# Side-chain replacements in a minibinder for an RsbRD N-terminal domain

The target is a bacterial RsbT co-antagonist protein RsbRD N-terminal domain-containing protein.

Target sequence: MVSQRLIDLVERSGEELTNRLVKDLLAREETRHLRELRHNRLYAQVYDVYNMLNSWLNSAMTKGKIVEHYVEMGREKYNEGIPLSEVIMTLMLIKRHLWLFAIEKKVFEPERNVENVLELNNRVVFFFDRIIWCVSVGYEGEQKEDTYRA

Starting binder, 80 residues: SSEVKDEIEDKKQDYNDEVADILVKYLMKFAKLDDESDDDDDEEVQEKRRELLEELDEELDEALDEFMEEVYEILERDKQ

This is the structural model for those sequences.
């Protein structure tokens, strides 16, 4: 099944995916504020997204746990001084790198039914849409509280 | 505030639809390449795959740039 091939790929190759993504982020002007983070912290955060996606695709992750985790991430990114646009771009790039890597590793080529690939894409999209919304909520919430304290 | 996350959500839907179309297009191109080749180790096949991956990467980059332009505009309005 194509979903199991993607799950297995991410499980085997999480370090490679993370290394490629972090290298891309550190090279881009659009995500330049991420250069202020310690490398091991940026690495761990990217790696965690790939792991949580895998857990969600395996039905080992609940929507409530995703919301709680990524709302807190949003608060953290505000306090670290990372622009929300860079947080959003990072999450979009994580998804893009996943697709490019999966195509490179021929995950989808045994699949002759395009609808199965589109269904898998919808599941991946749902995860990323949810976490982008959650980080935005946490970020804006922290921003508003900071304004009131000042 | 709540409007920012909702406005971003609307633009994400447009991006997701475009990316789904791009993915279908390139999966069909990769399937055709597989049908034309008996040997994955062929250097010509490897070259064609690299070219398709570069084309895919470029199309995904354009789609992301369009989405991020909308994000920048939304966030700029919110600063007012």
């Amino acid at each position: 099944m194509v979903s199991q091939r993607l799950i297995d790929l991410v499980e085997r190759s999480g370090e490679e995916l993370t290394n490629r993504l972090v290298k891309d982020l550190l090279a881009r002007e659009e995500t330049r504020h991420l250069r202020e983070l310690r490398h091991n912290r940026l690495y761990a955060q990217v790696y965690d997204v790939y792991n949580m996606l895998n857990s969600w695709l395996n039905s080992a992750m609940t929507k409530g746990k995703i919301v709680e985790h990524y709302v807190e991430m949003g608060r953290e990114k505000y306090n670290e001084g990372i622009p929300l646009s860079e947080v959003i771009m990072t999450l979009m790039l994580i998804k893009r790198h996943l697709w490019l890597f999966a195509i490179e590793k021929k995950v989808f080529e045994p699949e002759r039914n395009v609808e199965n690939v589109l269904e898998l894409n919808n599941r991946v999209v749902f995860f990323f849409d949810r976490i982008i919304w959650c980080v935005s909520v946490g970020y804006e919430g922290e921003q508003k509280e900071d304004t009131y304290r000042a | 505030s709540s409007e920012v996350k909702d406005e971003i959500e609307d633009k994400k839907q447009d991006y997701n639809d475009e990316v789904a179309d791009i993915l279908v297009k390139y999966l069909m191109k990769f399937a055709k390449l597989d049908d034309e080749s008996d040997d994955d180790d062929d250097e010509e096949v490897q070259e064609k795959r690299r070219e398709l991956l570069e084309e895919l990467d470029e199309e995904l980059d354009e789609a992301l740039d369009e989405f991020m332009e909308e994000v920048y505009e939304i966030l700029e309005r919110d600063k007012q």

All structures and binding effects described here are computed rather than measured, and they may be mistaken.

## Trial 1: S1G

If we introduce S1G, the prediction is steady binding. Ser1 sits in a loop at the binder's N-terminus, and neither it nor glycine keeps a lasting contact with the target. The starting design remains the template, the best design so far, against which each new replacement is judged.

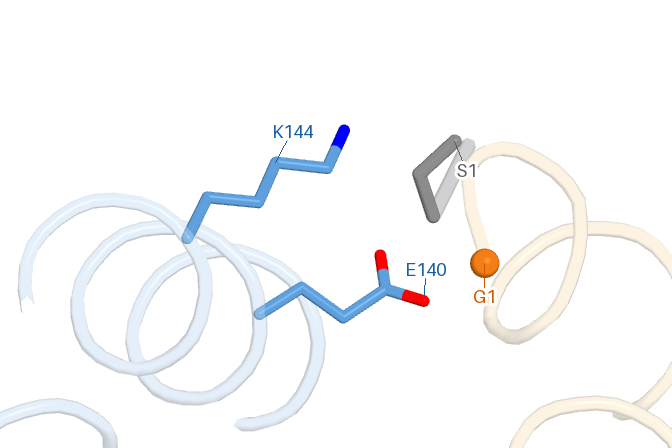
S1G near the target's Glu140 and Lys144, with the old side chain in gray, the new one in orange and target residues in blue. Throughout, dashed lines are the polar contacts of just the one model drawn; the text counts only contacts that most of the models share.

## Trial 2: D34E

Predicted engagement of the target by the D34E variant persists essentially unchanged. Asp34, on the binder's first helix, lies near the target's Glu109, another negative charge. The longer glutamate forms a salt bridge with the target's Lys106 but also rests against Glu109, so attraction and repulsion may cancel. The template keeps Asp34.

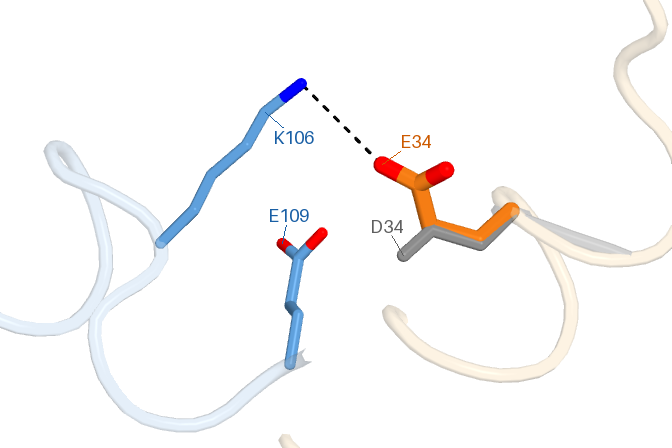
D34E with the target's Lys106 and Glu109.

## Trial 3: V24G

The binder with V24G should, by prediction, bind about as avidly as the template. Val24, on the first helix, nestles against the target's Val114 and Leu118, which glycine only grazes. Losing hydrophobic contact usually carries a cost, and the contacts do not explain why none appears here. Val24 stays.

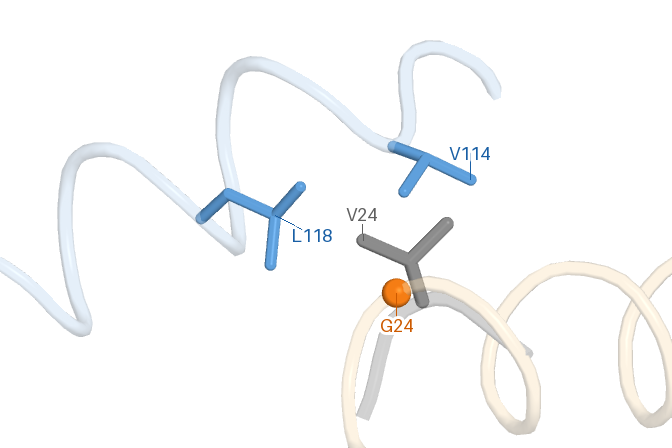
V24G with the target's Val114 and Leu118.

## Trial 4: D6S

D6S seems not to matter for predicted binding. Both aspartate and serine merely brush the target's Trp133 from the first helix. Nearby, the binder's Ser1 and Lys5 gain polar contacts with the target's Glu140, and Lys5 meets its Ser136, without a net benefit. The template is unchanged.

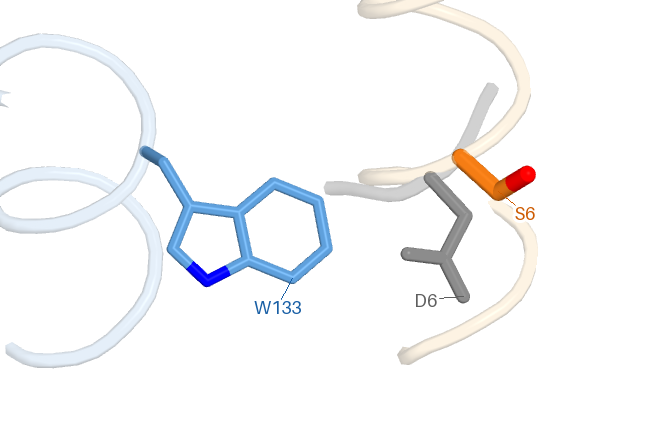
D6S with the target's Trp133.

## Trial 5: D61Y

Modelling D61Y suggests poorer binding to the target. Asp61, on the second helix, forms a salt bridge with the target's Arg96. Tyrosine still lies against Arg96, reaches the target's Arg28 and hydrogen-bonds to its Glu30, while the binder's Leu64 and Met68 add hydrophobic contacts.

A neutral ring cannot form the salt bridge, however, and that charge pairing is probably worth more than everything gained. Asp61 is retained.

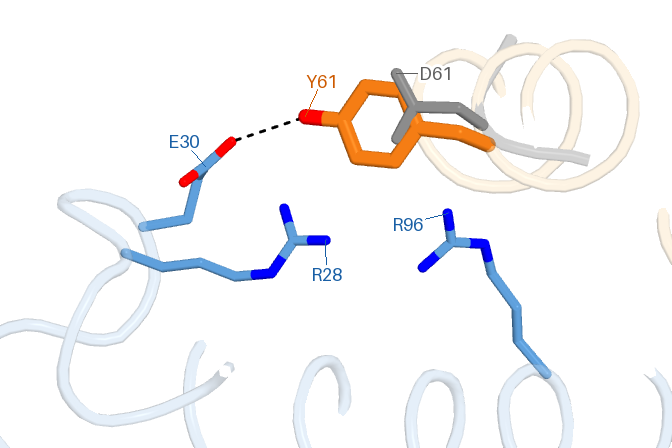
D61Y with the target's Arg28, Glu30 and Arg96.

## Trial 6: L53H

In the model, the L53H variant looks like neither a better nor a worse binder than the template. Leu53, on the second helix, skims the target's Ile103 and Glu104, and histidine fits more closely against both. Meanwhile, the binder's Arg49 loses its hydrogen bond to the Ile103 backbone and its close contact with the target's Lys106. The changes may offset each other, and Leu53 stays.

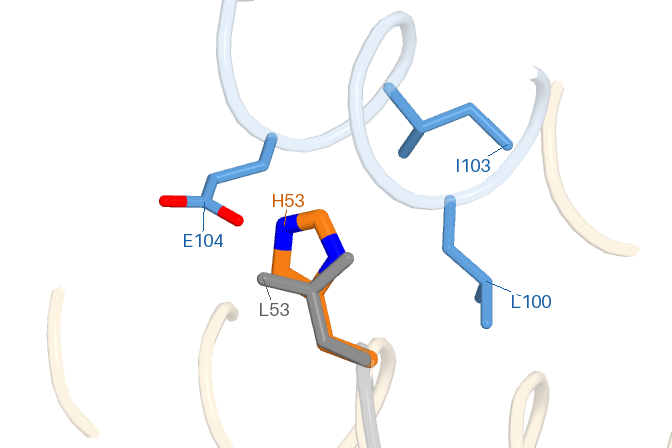
L53H with the target's Leu100, Ile103 and Glu104.

## Trial 7: A31F

If we introduce A31F, what we see in the prediction is tighter binding. Ala31, on the first helix, makes no lasting contact with the target. Phenylalanine reaches across to the target's Phe108, Glu109, Arg112 and Val114, and the binder's Asp34 gains a salt bridge with Arg112.

The likely explanation is that the ring covers surface that a methyl group cannot reach. Phe108 and Val114 offer hydrophobic partners, as do the carbon portions of the two charged side chains. This variant becomes the template.

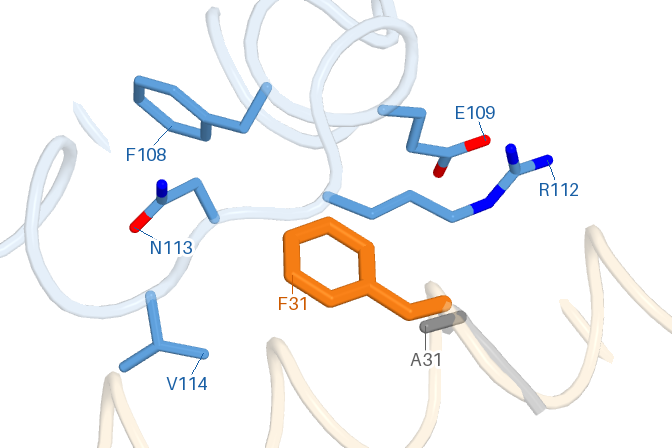
A31F with the target's Phe108, Glu109, Arg112, Asn113 and Val114.

## Trial 8: Y26A

Computed engagement of the target by the Y26A variant holds level. Tyr26 is on the first helix, but neither it nor alanine makes sustained contact with the target, which probably explains why a whole ring can go unmissed. The template keeps Tyr26.

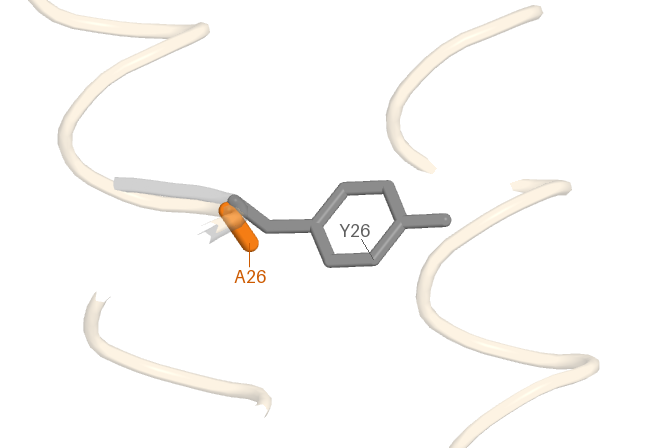
Y26A, with no target residue near enough to be drawn.

## Trial 9: F30E

The binder with F30E is expected to bind less avidly than the template. Phe30, on the first helix, leans on the target's Ile103. Glutamate gives up that hydrophobic contact and brings a negative charge near the target's Glu109, and either change could hurt.

Farther away, the binder's Ile8 and Val71 lose touch with the target's Ile88 and Ser85, respectively, so the effect may extend beyond this site. Phe30 stays.

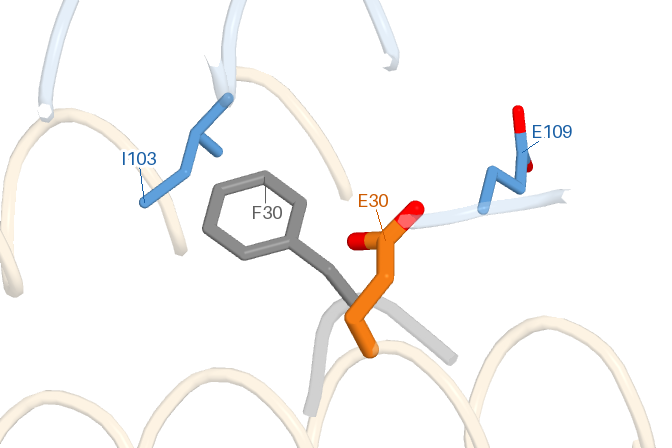
F30E with the target's Ile103 and Glu109.

## Trial 10: D35Y

D35Y appears to make little difference to modelled binding. Asp35, on the first helix, forms a salt bridge with the target's Arg112. Tyrosine lies against that arginine instead, and the binder's Phe31 extends its contacts to the target's Asn113. Here a ring seems an adequate substitute for a charge pair, unlike at binder position 61. Asp35 is retained.

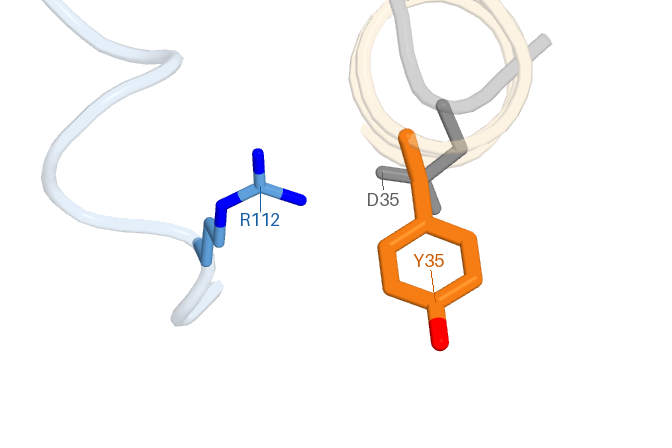
D35Y with the target's Arg112.

## Trial 11: V19E

Evaluating V19E suggests better predicted binding to the target. Val19, on the first helix, has no consistent partner on the target. Glutamate is longer and negatively charged, and it forms a salt bridge with the target's Lys95, a plausible source of the gain.

Contacts also shift earlier in the helix. The binder's Asp6 hydrogen-bonds to the target's Trp133, and its Glu9 settles against that ring, no longer close to the target's negative Asp129. The binder's Lys12 trades some contact with Asp129 for the target's Met92. These shifts may contribute too. The template now carries A31F+V19E.

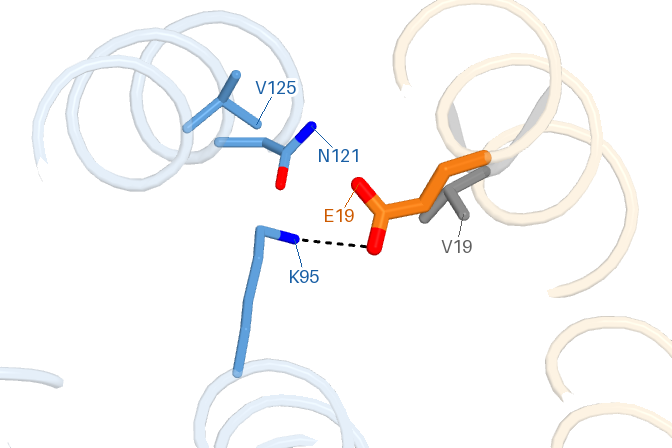
V19E with the target's Lys95, Asn121 and Val125.

## Trial 12: D61E

The D61E variant looks, in prediction, about as good a binder as the template. Asp61 now forms salt bridges with both Arg28 and Arg96 of the target. Glutamate preserves both, although it comes near the target's negative Glu30. Together with D61Y, this suggests that the charge matters more here than the exact side-chain length. Asp61 stays.

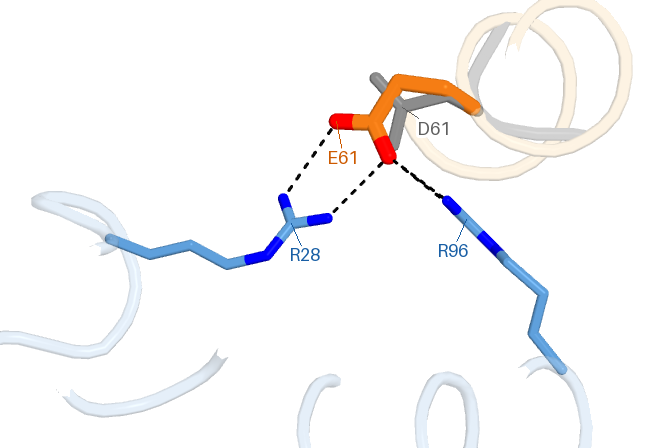
D61E with the target's Arg28 and Arg96.

## Trial 13: R49F

If we introduce R49F, computed binding stays steady. Arg49, on the second helix, hydrogen-bonds to the backbone of the target's Ile103 and pairs with its Glu109, but also sits against its positive Lys106. Phenylalanine removes the attractions and the repulsion alike, resting on Ile103, Glu104 and Lys106.

The binder's Asp34 also gains a salt bridge with the target's Arg112, while its Leu53 parts from the target's Leu100. The exchange appears roughly even, and the template keeps Arg49.

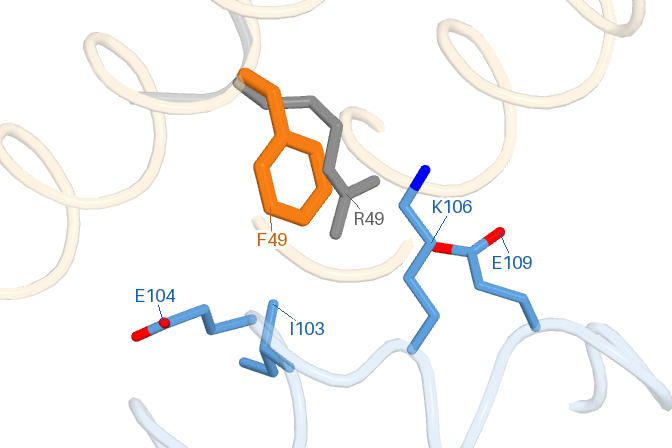
R49F with the target's Ile103, Glu104, Lys106 and Glu109.

## Trial 14: K5R

Modelled engagement of the target by the K5R variant remains much the same. Lys5, early in the first helix, lies across the target's Trp133 and Val137. Arginine keeps these contacts, adds the target's Ser136 and forms a salt bridge with its Glu140.

Neighboring contacts rearrange, perhaps offsetting the gain: the binder's Val4 leaves Glu140, and its Asp6 and Glu9 leave Trp133. Lys5 is retained.

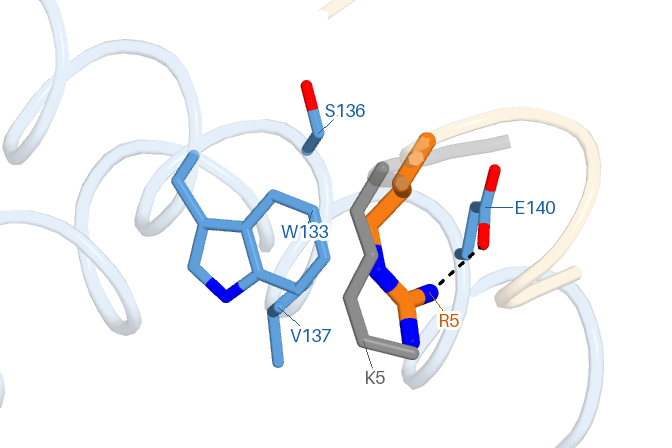
K5R with the target's Trp133, Ser136, Val137 and Glu140.

## Trial 15: I8V

The binder with I8V is predicted to bind far less avidly than the template. Ile8, on the first helix, touches the target's Ile88. Valine, just one carbon smaller, holds no contact with the target. The binder's Val4 also loses the target's Glu140, its Asp6 and Glu9 lose Trp133, and its Asp65 comes near the target's negative Glu30.

K5R gives up the same Val4, Asp6 and Glu9 contacts without penalty, which points toward Ile8 itself. Its reach may help seat this end of the helix, although the contacts only partly explain so large a drop. Ile8 stays.

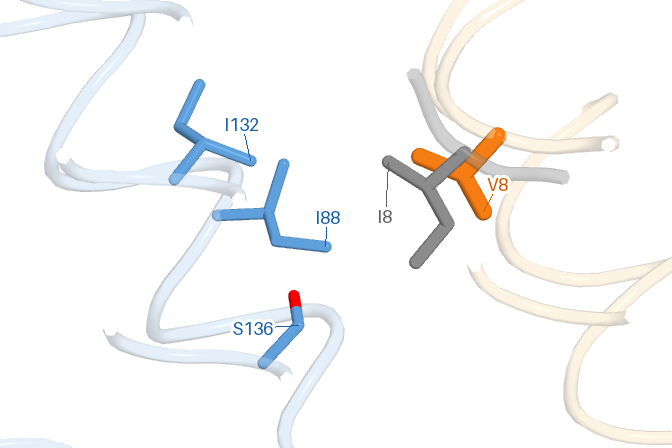
I8V with the target's Ile88, Ile132 and Ser136.

## Trial 16: D78R

D78R seems to have no real bearing on predicted binding. Asp78, at the end of the second helix, sits near the target's negative Glu140. Arginine removes that repulsion but makes only glancing contact, with no salt bridge. The site may be too peripheral for its charge to count, and the template is unchanged.

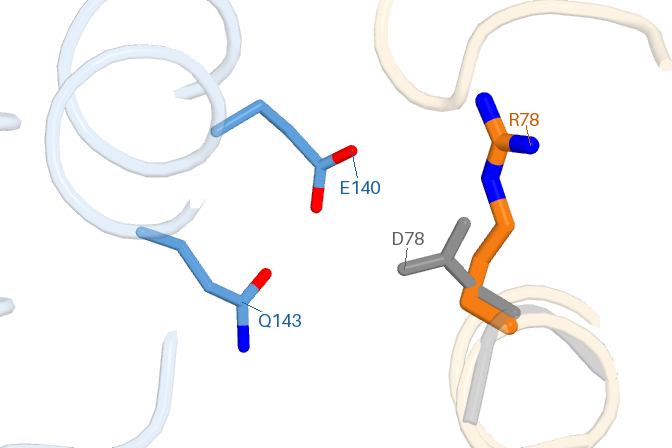
D78R with the target's Glu140 and Gln143.

## Trial 17: D34L

Modelling D34L suggests unchanged binding to the target. Leucine removes the negative charge beside the target's Glu109 and rests against both Glu109 and Arg112, while the binder's Leu27 gains contact with the target's Phe108. Since aspartate, glutamate and leucine all fare alike, this position appears permissive. Asp34 stays.

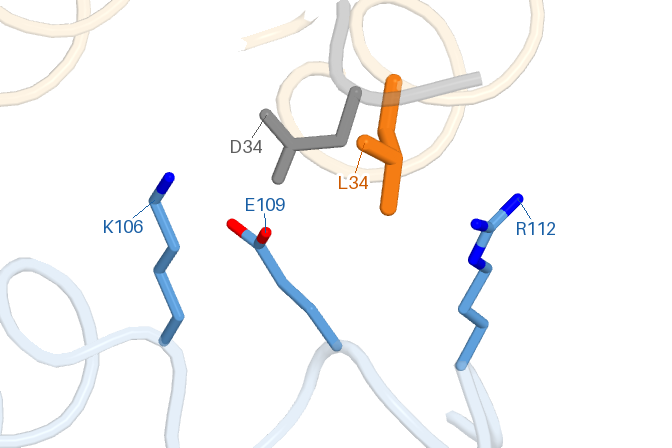
D34L with the target's Lys106, Glu109 and Arg112.

## Trial 18: K5E

By computation, the K5E variant looks like neither a stronger nor a weaker binder than the template. Glutamate keeps lysine's contacts with the target's Trp133 and Val137 and adds Ser136, though the binder's Glu9 slips off Trp133. Lysine, arginine and glutamate perform similarly, so any contribution probably comes from their carbon chains rather than their charges. Lys5 is retained.

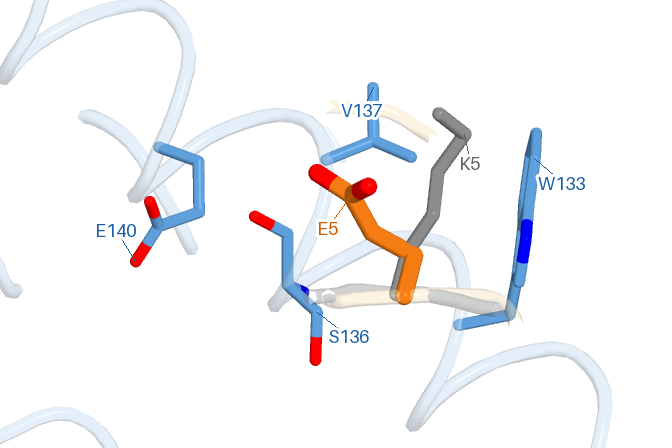
K5E with the target's Trp133, Ser136, Val137 and Glu140.

## The resulting design

The best design carries A31F+V19E. Its predicted binding is far better than that of the starting design, and its interface is modelled with confidence.

Final sequence: SSEVKDEIEDKKQDYNDEEADILVKYLMKFFKLDDESDDDDDEEVQEKRRELLEELDEELDEALDEFMEEVYEILERDKQ

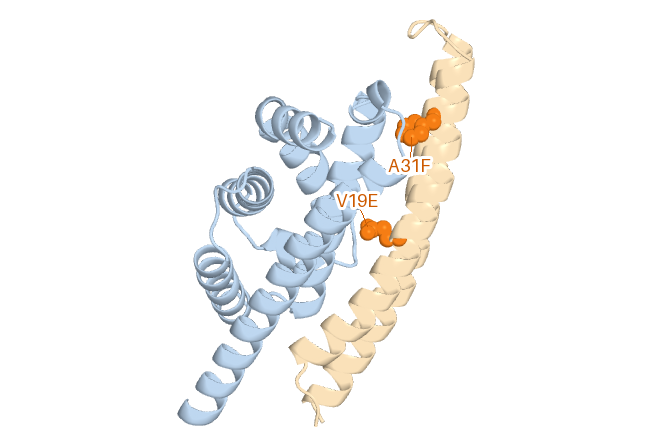
The whole final complex, with the target in pale blue, the binder in pale orange and the side chains that differ from the start as orange spheres.

## What this target wants from a binder

The predictions favor hydrophobic side chains with enough reach at three positions on the binder's first helix: isoleucine at 8 against the target's Ile88, phenylalanine at 30 against its Ile103, and phenylalanine at 31 among its Phe108, Arg112 and Val114. They also favor two acidic residues: glutamate at binder position 19 for the target's Lys95, and aspartate or glutamate at 61 for its Arg96 and Arg28.

On the second helix, the binder's Leu56, Leu64, Phe67 and Met68 cover the target's Ile88, Met89, Met92, Leu93 and Leu100, and its Asp57 also pairs with Arg96. No trial replaces these residues, so their importance is inferred from the modelled structure alone.

Binder positions 1, 5, 6, 24, 26, 34, 35, 49, 53 and 78 tolerate the replacements tried, and extra contacts there bring no clear predicted gain. The predictions argue against making Phe30 acidic, against trading the charge at 61 for a neutral ring and, most strongly, against shortening Ile8.